A Nanobody Against a MerR-Type Helix-Turn-Helix Protein: Mutations and Their Predicted Effects

The target is an HTH merR-type domain-containing protein from the Terrabacteria group, and the binder is a nanobody of 120 residues.

Target sequence: MIIGEFSRLTGISAYTLRYYEKKGLLHVERDGAGRRDYREADVEWVKFIKRLKDTGMLLRDIRHYSDLRYQGDKTMEERMELLVRHRRTVVEEQRKWAEYLENLDDKIEIYRERIDGGRG
Starting binder sequence: QVQLQESGGGLVQPGGSLRLSCTASESSFSVVEMGWYRQISGKERELVARITSATGETDYSDSVKGRFTITRDNTKNTVYLQMNSLKRGDTAVYYCNAVGVLRERLLDIWGQGTQVTVSS

This is the structural model for those sequences.
Amino acid sequence: MIIGEFSRLTGISAYTLRYYEKKGLLHVERDGAGRRDYREADVEWVKFIKRLKDTGMLLRDIRHYSDLRYQGDKTMEERMELLVRHRRTVVEEQRKWAEYLENLDDKIEIYRERIDGGRG
Amino acid sequence: QVQLQESGGGLVQPGGSLRLSCTASESSFSVVEMGWYRQISGKERELVARITSATGETDYSDSVKGRFTITRDNTKNTVYLQMNSLKRGDTAVYYCNAVGVLRERLLDIWGQGTQVTVSS
Repeated sequence: MIIGEFSRLTGISAYTLRYYEKKGLLHVERDGAGRRDYREADVEWVKFIKRLKDTGMLLRDIRHYSDLRYQGDKTMEERMELLVRHRRTVVEEQRKWAEYLENLDDKIEIYRERIDGGRG
Repeated sequence: QVQLQESGGGLVQPGGSLRLSCTASESSFSVVEMGWYRQISGKERELVARITSATGETDYSDSVKGRFTITRDNTKNTVYLQMNSLKRGDTAVYYCNAVGVLRERLLDIWGQGTQVTVSS
């Protein structure tokens, strides 16, 4: 399918799809007219790339994951290990945001008490 | 279901050595990554060292690189941390961590911790 159709199907902008190709994350074939020809199998893959990026995986690590994936099933355990390492990062971000929310709630409580009590 | 059995902590003089050991209790627990983290009093838990099962890749914090060595027994769910040239700043509770799969579930398991104290 052409880039416009693939962009609509995946919800990922054509600019982002070209960027993924440029960085070697997504391998895209060309048709007889030189246009990008995306495959159905690429739909789930490109959505996963976006999730890795949105959860903070560094580009070099996404590229490493992609290189392993294109080697096929023999690298499945290695890919799982990369995802487990990334999971650690995501868990740490969750903990930080919980702490940030706690601090924000404390600040809101200070203002609530000042508004309600006027001084007590 | 999966528990981590930690051992090897204790009191040691500066410049001394300790070896920590950690074993996951379930033989059917398929470890993806194991490692050691530490919590220095008044600080947040931090990575010390970790090792992956499939590739054997290791990762060390800068503060221990060159002094600590993590190894894994490939025939067991056991990880060791050899701690050499210990400094007073290494005093902390050391926690084993394992990420793996049991009965198609991903588990992230922490030990109860073992105290390491470096003091004269």

Every structure and every outcome described here was computed; none was measured in an assay. Residues are numbered sequentially along each chain.

The first mutant carried S53A + T55L, both in CDR2 of the binder. The starting binder, which served as the template, had no reliably predicted placement on the target, so the contacts of Ser53 and Thr55 could not be stated. Consequence of S53A + T55L: predicted weakened binding. The placement stayed uncertain, and although both mutations removed a hydroxyl group, no contact was available to explain the result. The template was kept.

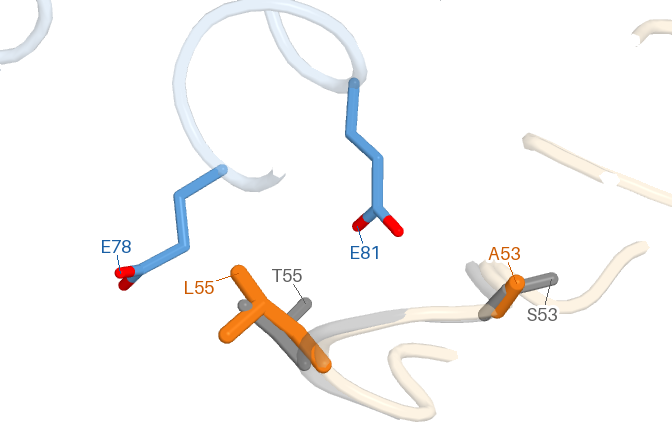
Close-up of S53A and T55L, with the old side chains in gray, the new ones in orange and target residues Glu78 and Glu81 in blue. Dashes in these pictures mark polar contacts in a single prediction; the text goes by what most predictions agree on, which may be fewer bonds.

The second mutant combined R50H in CDR2 with N97H and D108E in CDR3. What the three original residues touched was again unresolved. Bearing the R50H + N97H + D108E substitutions, the binder was predicted to bind the target less strongly. The mutant's own placement was no clearer, so the loss could be neither traced to a contact nor assigned to one of the three mutations. The starting binder remained the template.

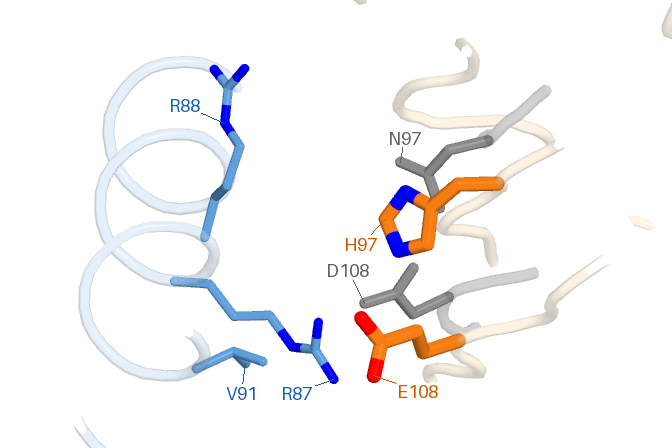
Close-up of N97H and D108E, with target residues Arg87, Arg88 and Val91.

The next mutant had a single mutation, T52N, in CDR2. Thr52 had no dependable contacts in the template. If we introduce T52N, what we will see, according to the model, is looser binding. Asparagine is larger and more polar than threonine, but with the pose still unsettled the reason stayed open. The template did not change.

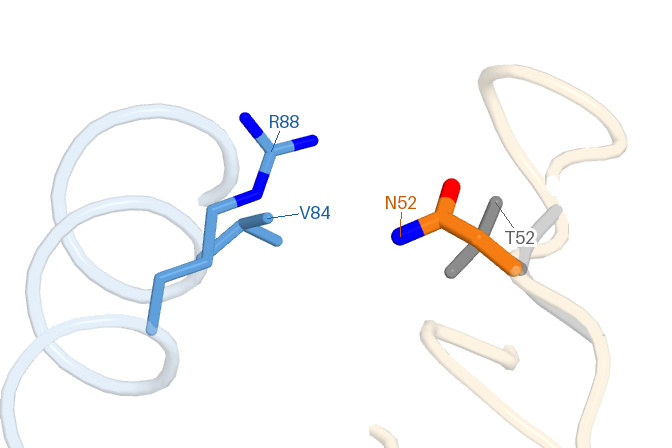
Close-up of T52N, with the old binder laid onto the new pose and target residues Val84 and Arg88 shown.

E57Q + V101I came next, the first mutation in CDR2 and the second in CDR3. Neither Glu57 nor Val101 had contacts that could be named. Checked in silico, E57Q + V101I looked like a binder upgrade, and this mutant became the new template. Gln57 now came lightly against target Arg85, while Ile101 had no lasting contact with the target. Such a faint touch hardly accounts for the predicted gain, and the two mutations were not tested apart.

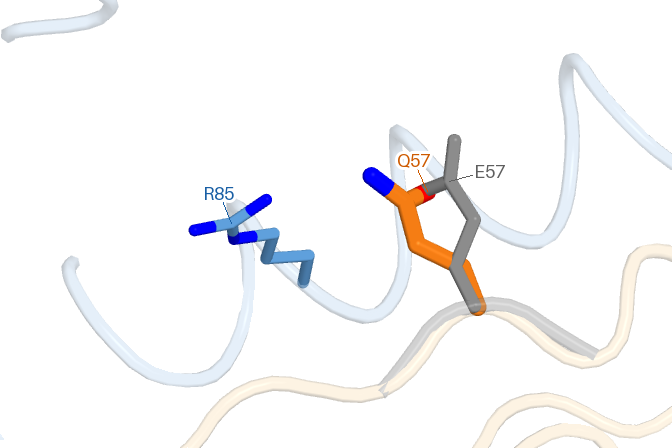
Close-up of E57Q, with target residue Arg85.

V99F enlarged a CDR3 side chain. In the template, Val99 lay against target Val84, one small hydrophobic residue against another. Consequence of V99F: markedly weakened binding, as predicted. The mutant no longer had a trustworthy placement. Phenylalanine is also hydrophobic, so size is the likelier problem: the ring may have been too large for the space beside Val84. Val99 was retained.

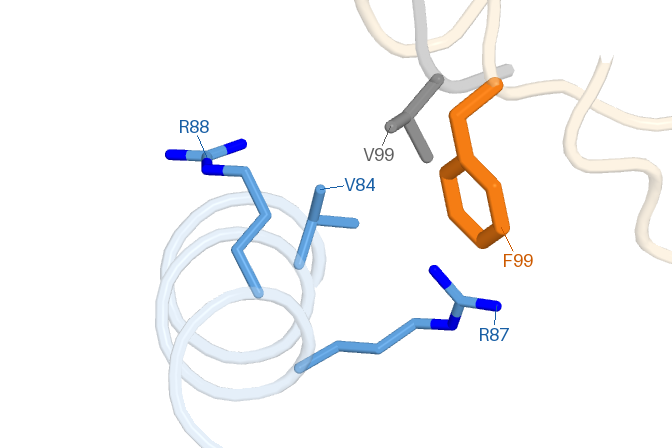
Close-up of V99F, with target residues Val84, Arg87 and Arg88.

Position 57 was then changed again, by Q57L. Gln57 had made only light contact with target Arg85. Bearing the Q57L substitution, the binder was predicted to bind the target more strongly, and it became the template. Leu57 lay against Arg85 and also formed a hydrogen bond to it through its own backbone, while the salt bridge from binder Asp59 to Arg85 was lost. The gain probably reflects leucine's nonpolar side chain resting on the hydrocarbon part of the arginine.

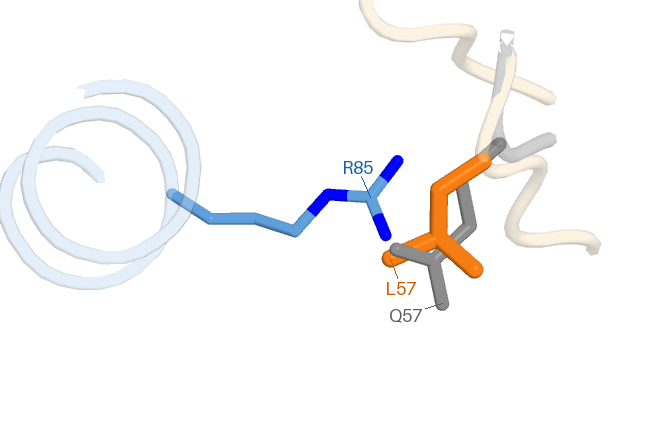
Close-up of Q57L, with target residue Arg85.

S53G + D59N altered two further CDR2 residues. The backbone of Ser53 formed a hydrogen bond to target Glu81, and Asp59 lightly touched target Arg85. If we introduce S53G + D59N, what we will see is much looser binding, by the model's estimate. No reliable placement survived. Asparagine lacks the negative charge that aspartate offers an arginine, which may have contributed, but the share of each mutation is unknown. The template stood.

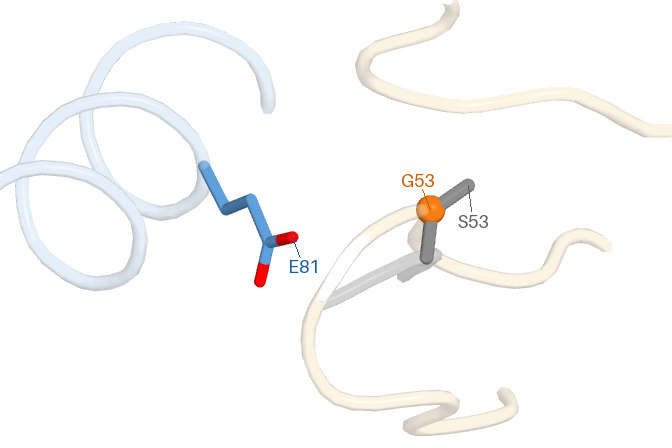
Close-up of S53G, with target residue Glu81.

R50Y replaced a positively charged CDR2 residue. Arg50 lay against target Arg85, an approach of like charges. Checked in silico, R50Y looked like a binder downgrade. Yet Tyr50 made a hydrogen bond to Arg85 and rested on both Arg85 and Arg88 of the target. Around it, binder Glu33 moved its salt bridge from Arg85 to Arg88, and Tyr37 gained a hydrogen bond to Arg88; Val32 lost its contact with target Met80, and Leu57 its backbone hydrogen bond to Arg85. The new contacts look favorable in themselves, so perhaps the losses outweighed them. Arg50 stayed in the template.

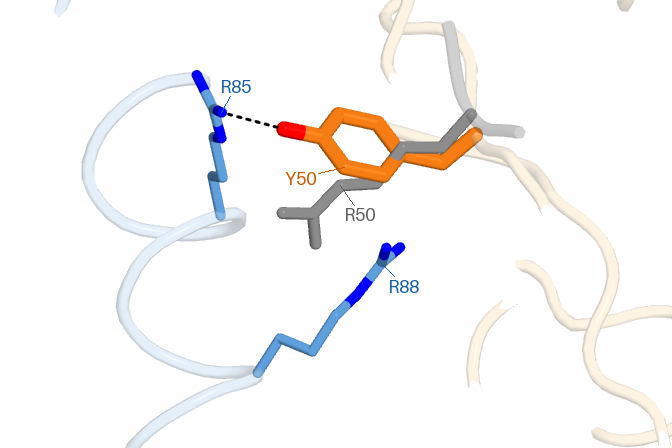
Close-up of R50Y, with target residues Arg85 and Arg88.

I51W placed the largest natural side chain in the middle of CDR2. Ile51 had only grazed target Arg85. Consequence of I51W: markedly weakened binding, again a prediction. The model could no longer place the mutant with confidence. With so little contact to lose, the bulk of tryptophan, disturbing the loop around it, is the more plausible cause. The template was unchanged.

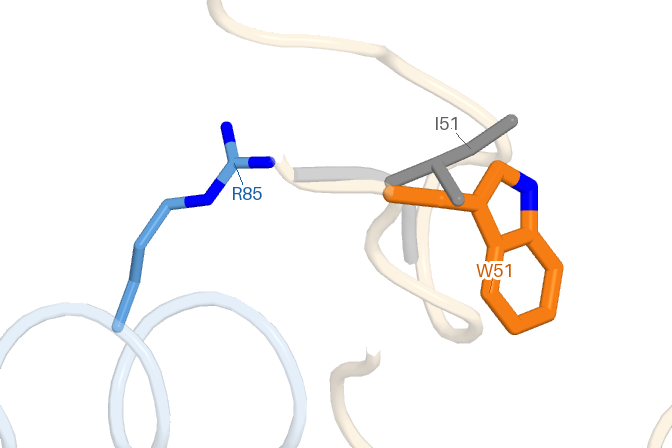
Close-up of I51W, with the mutant laid onto the template's pose and target residue Arg85 shown.

E33P + D108L removed two acidic residues, one in CDR1 and one in CDR3. Glu33 formed a salt bridge with target Arg85; Asp108 formed salt bridges with target Arg87 and Arg88 and lay against Arg87. Bearing the E33P + D108L substitutions, the binder was predicted to bind the target far less strongly. No dependable placement remained. Neither proline nor leucine can pair with an arginine, and the loss of both negative charges probably mattered, though the two were not separated. Neither mutation was kept.

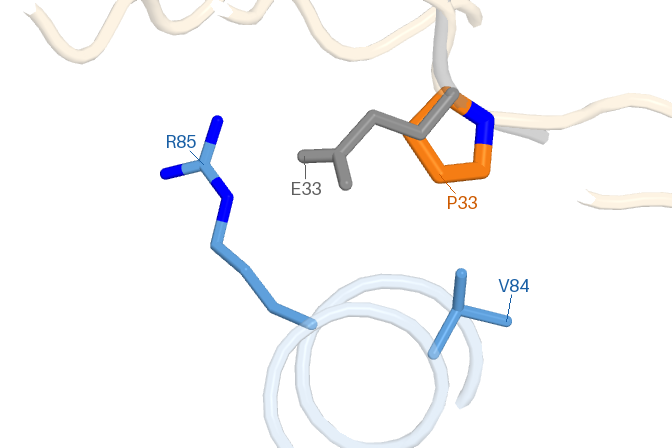
Close-up of E33P, with the mutant laid onto the template's pose and target residues Val84 and Arg85 shown.

R50Y returned in company, as R50Y + A54V + L57F, all in CDR2. Arg50 still faced target Arg85, Ala54 lay against target Glu77 with a backbone hydrogen bond to Glu81, and Leu57 rested on Arg85. If we introduce R50Y + A54V + L57F, what we will see is tighter binding, so the prediction ran, and this mutant became the template. Tyr50 now lay against Arg88. Val54 kept its hydrogen bond and spread over Glu77, Glu78 and Glu81, while Phe57 stayed on Arg85 without the backbone hydrogen bond. Glu33 exchanged its salt bridge for contact with Val84. Since R50Y alone had been predicted to weaken binding, its partners probably made the difference, perhaps through their larger nonpolar surfaces.

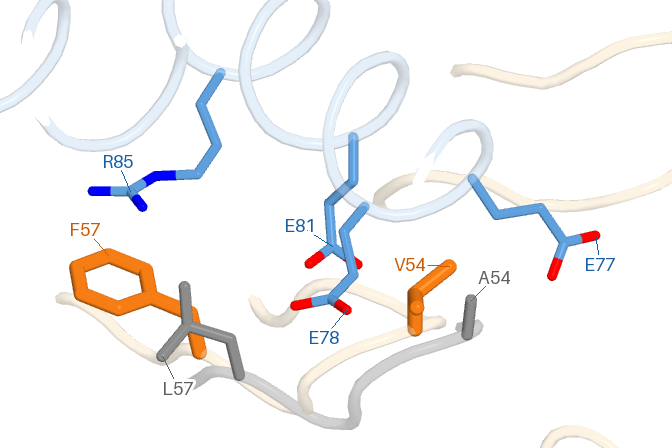
Close-up of A54V and L57F, with target residues Glu77, Glu78, Glu81 and Arg85.

S53F put an aromatic ring where Ser53 held target Glu81 by a backbone hydrogen bond. Checked in silico, S53F looked like a wash. Phe53 kept the same backbone hydrogen bond, which may be why so large a change of side chain had so little predicted effect. The template retained Ser53.

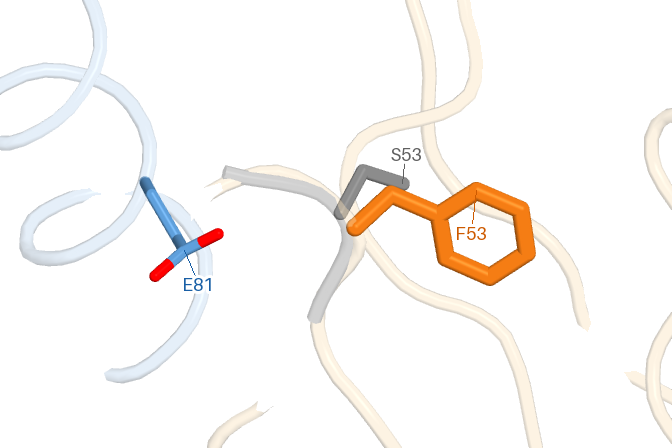
Close-up of S53F, with target residue Glu81.

E33D shortened an acidic side chain in CDR1 while preserving its charge. In this template, Glu33 lay against target Val84. Consequence of E33D: weakened binding, by prediction. Asp33 formed a salt bridge with target Arg88, and binder Asn97 gained a hydrogen bond to the same arginine, but the contact with Val84 was gone. The shorter side chain may simply have reached less of the surface. Glu33 was kept.

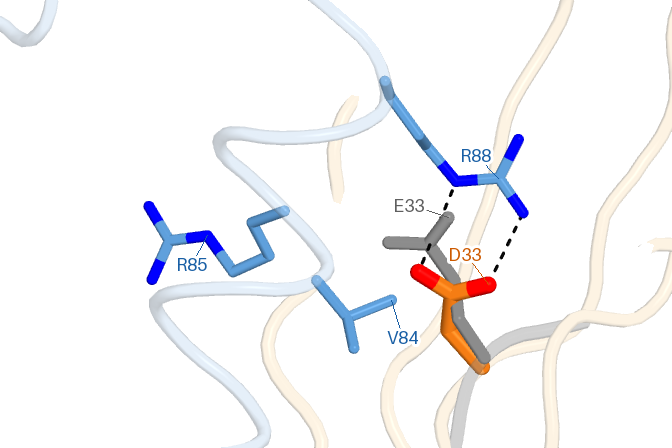
Close-up of E33D, with target residues Val84, Arg85 and Arg88.

Y50R + F57E exchanged two aromatic CDR2 residues for charged ones. Tyr50 lay against target Arg88, and Phe57 against target Arg85. Bearing the Y50R + F57E substitutions, the binder was predicted to bind the target far less strongly. Glu57 did form a salt bridge with Arg85, but Arg50 now stood near Arg88, like charge to like. Contacts also disappeared from Thr52 to Arg85, from Val54 to Glu78 and from Thr55 to Glu81. One new salt bridge evidently did not compensate. Both aromatic residues stayed.

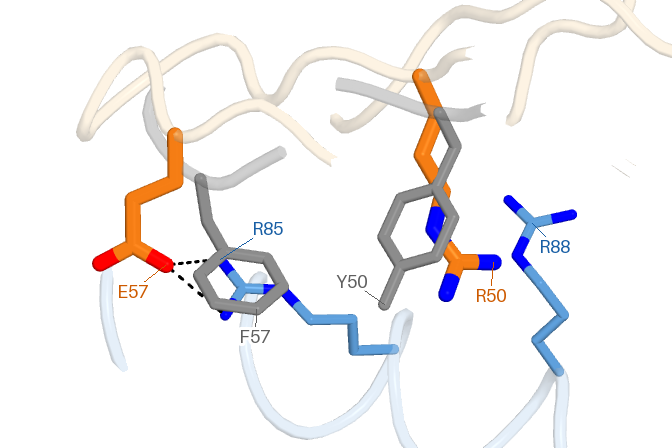
Close-up of Y50R and F57E, with target residues Arg85 and Arg88.

E33D was tried again, now as E33D + V54D + V99A. Glu33 and Val99 both lay against target Val84, and Val54 covered target Glu77, Glu78 and Glu81, with a backbone hydrogen bond to Glu81. If we introduce E33D + V54D + V99A, what we will see is much looser binding, in the model's view. The placement became unreliable. Asp54 would bring a negative charge to three glutamates, a likely source of repulsion, but the mutant does not isolate it. The template was unaltered.

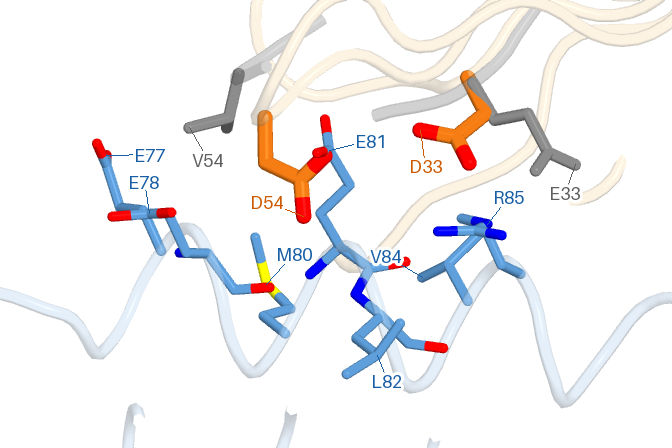
Close-up of E33D and V54D, with the mutant laid onto the template's pose and target residues Glu77, Glu78, Met80, Glu81, Leu82, Val84 and Arg85 shown.

T52N + L106D joined a CDR2 mutation to one in CDR3. Thr52 made a hydrogen bond to target Glu81 and lay against Glu81 and Arg85; Leu106 lay against target Arg87. Checked in silico, T52N + L106D looked like a severe binder downgrade. The pose was no longer credible. An aspartate near Arg87 might have been expected to help, so charge alone does not explain the outcome. The template kept Thr52 and Leu106.

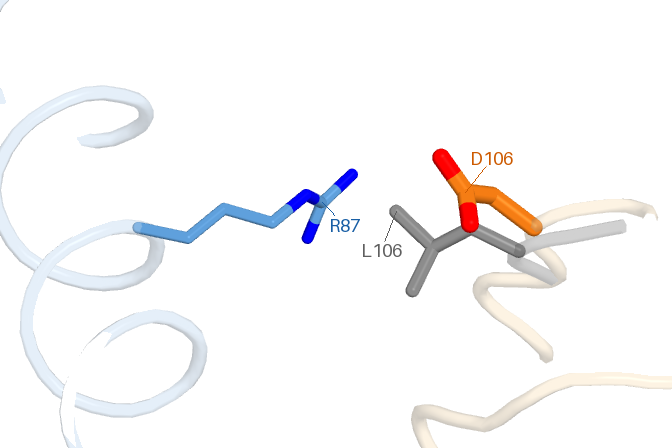
Close-up of L106D, with the mutant laid onto the template's pose and target residue Arg87 shown.

T52G + V99A trimmed two side chains at once. Thr52 had the contacts with target Glu81 and Arg85 just described, and Val99 lay against target Val84. Consequence of T52G + V99A: strengthened binding, as predicted, and a new template. Gly52 and Ala99 kept only slight contact with Glu81 and Val84. Elsewhere, binder Glu33 came against target Arg88, and framework Arg45 gained a salt bridge with target Glu92 and contact with Arg95. Smaller side chains may have allowed a closer fit, though the two mutations cannot be credited separately.

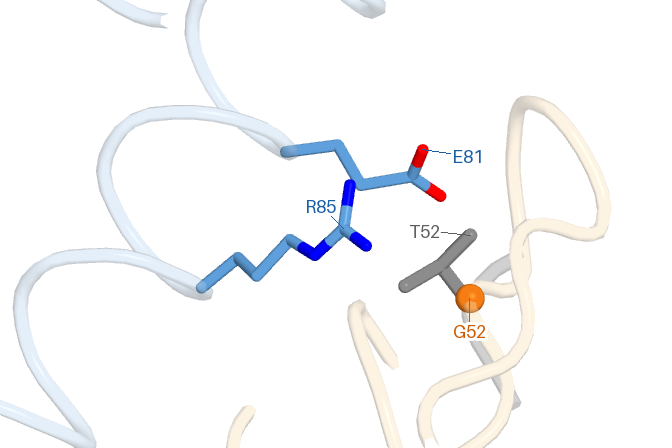
Close-up of T52G, with target residues Glu81 and Arg85.

R103G changed a CDR3 residue that had no lasting contact with the target. Bearing the R103G substitution, the binder was predicted to bind the target with unchanged strength. Gly103 made no lasting contact either, which fits a position away from the interface. The mutation was not adopted.

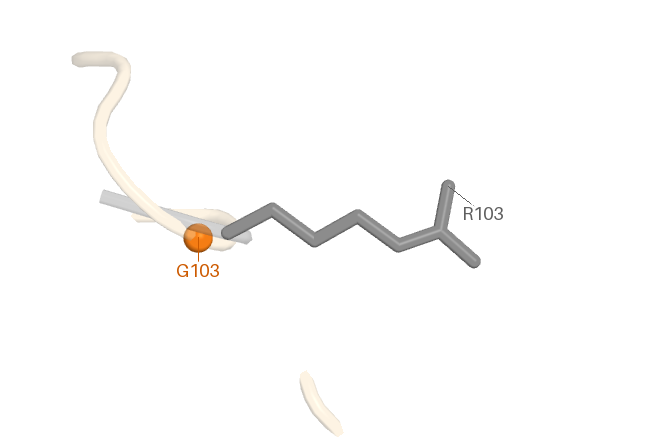
Close-up of R103G, with no target residue near enough to be drawn.

The best design was therefore the T52G + V99A mutant, predicted to bind far better than the starting binder, with moderate confidence in its interface.

Best binder sequence: QVQLQESGGGLVQPGGSLRLSCTASESSFSVVEMGWYRQISGKERELVAYIGSVTGFTDYSDSVKGRFTITRDNTKNTVYLQMNSLKRGDTAVYYCNAAGILRERLLDIWGQGTQVTVSS

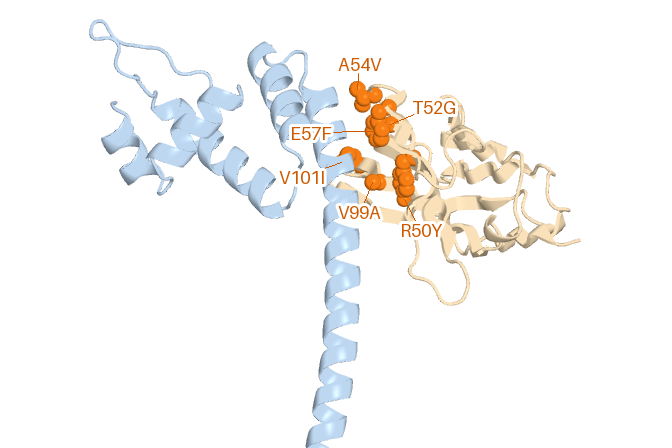
The whole complex of the best design, with the target in pale blue, the binder in pale orange and the side chains that differ from the start as orange spheres.

For this target, the predictions favored a binder that meets two kinds of surface. Around target Glu77, Glu78 and Glu81, CDR2 supplied backbone hydrogen bonds from residues 53, 54 and 55, with a nonpolar valine at 54; an acid there is best avoided, though it failed only in company. Position 53 tolerated phenylalanine. Around target Arg85, Arg87 and Arg88, acidic residues at 33, 59 and 108 formed salt bridges. Glutamate was preferred to aspartate at 33, while changes at 59 and 108 were tested only in combinations. Position 57 favored a nonpolar side chain, leucine over glutamine and then phenylalanine as part of a group. Tyrosine at 50 depended on its neighbors, and arginine there faced like charge. Position 99, beside target Val84, called for a small side chain and did not accept phenylalanine; tryptophan at 51 was likewise unfavorable. Glycine at 52 served well alongside Ala99, whereas asparagine did not help. Leu106 is worth keeping beside Arg87, and framework Arg45 can pair with Glu92. The broader lesson is to match charge where the target is charged, add nonpolar surface where there is room, and judge each mutation in the template that carries it.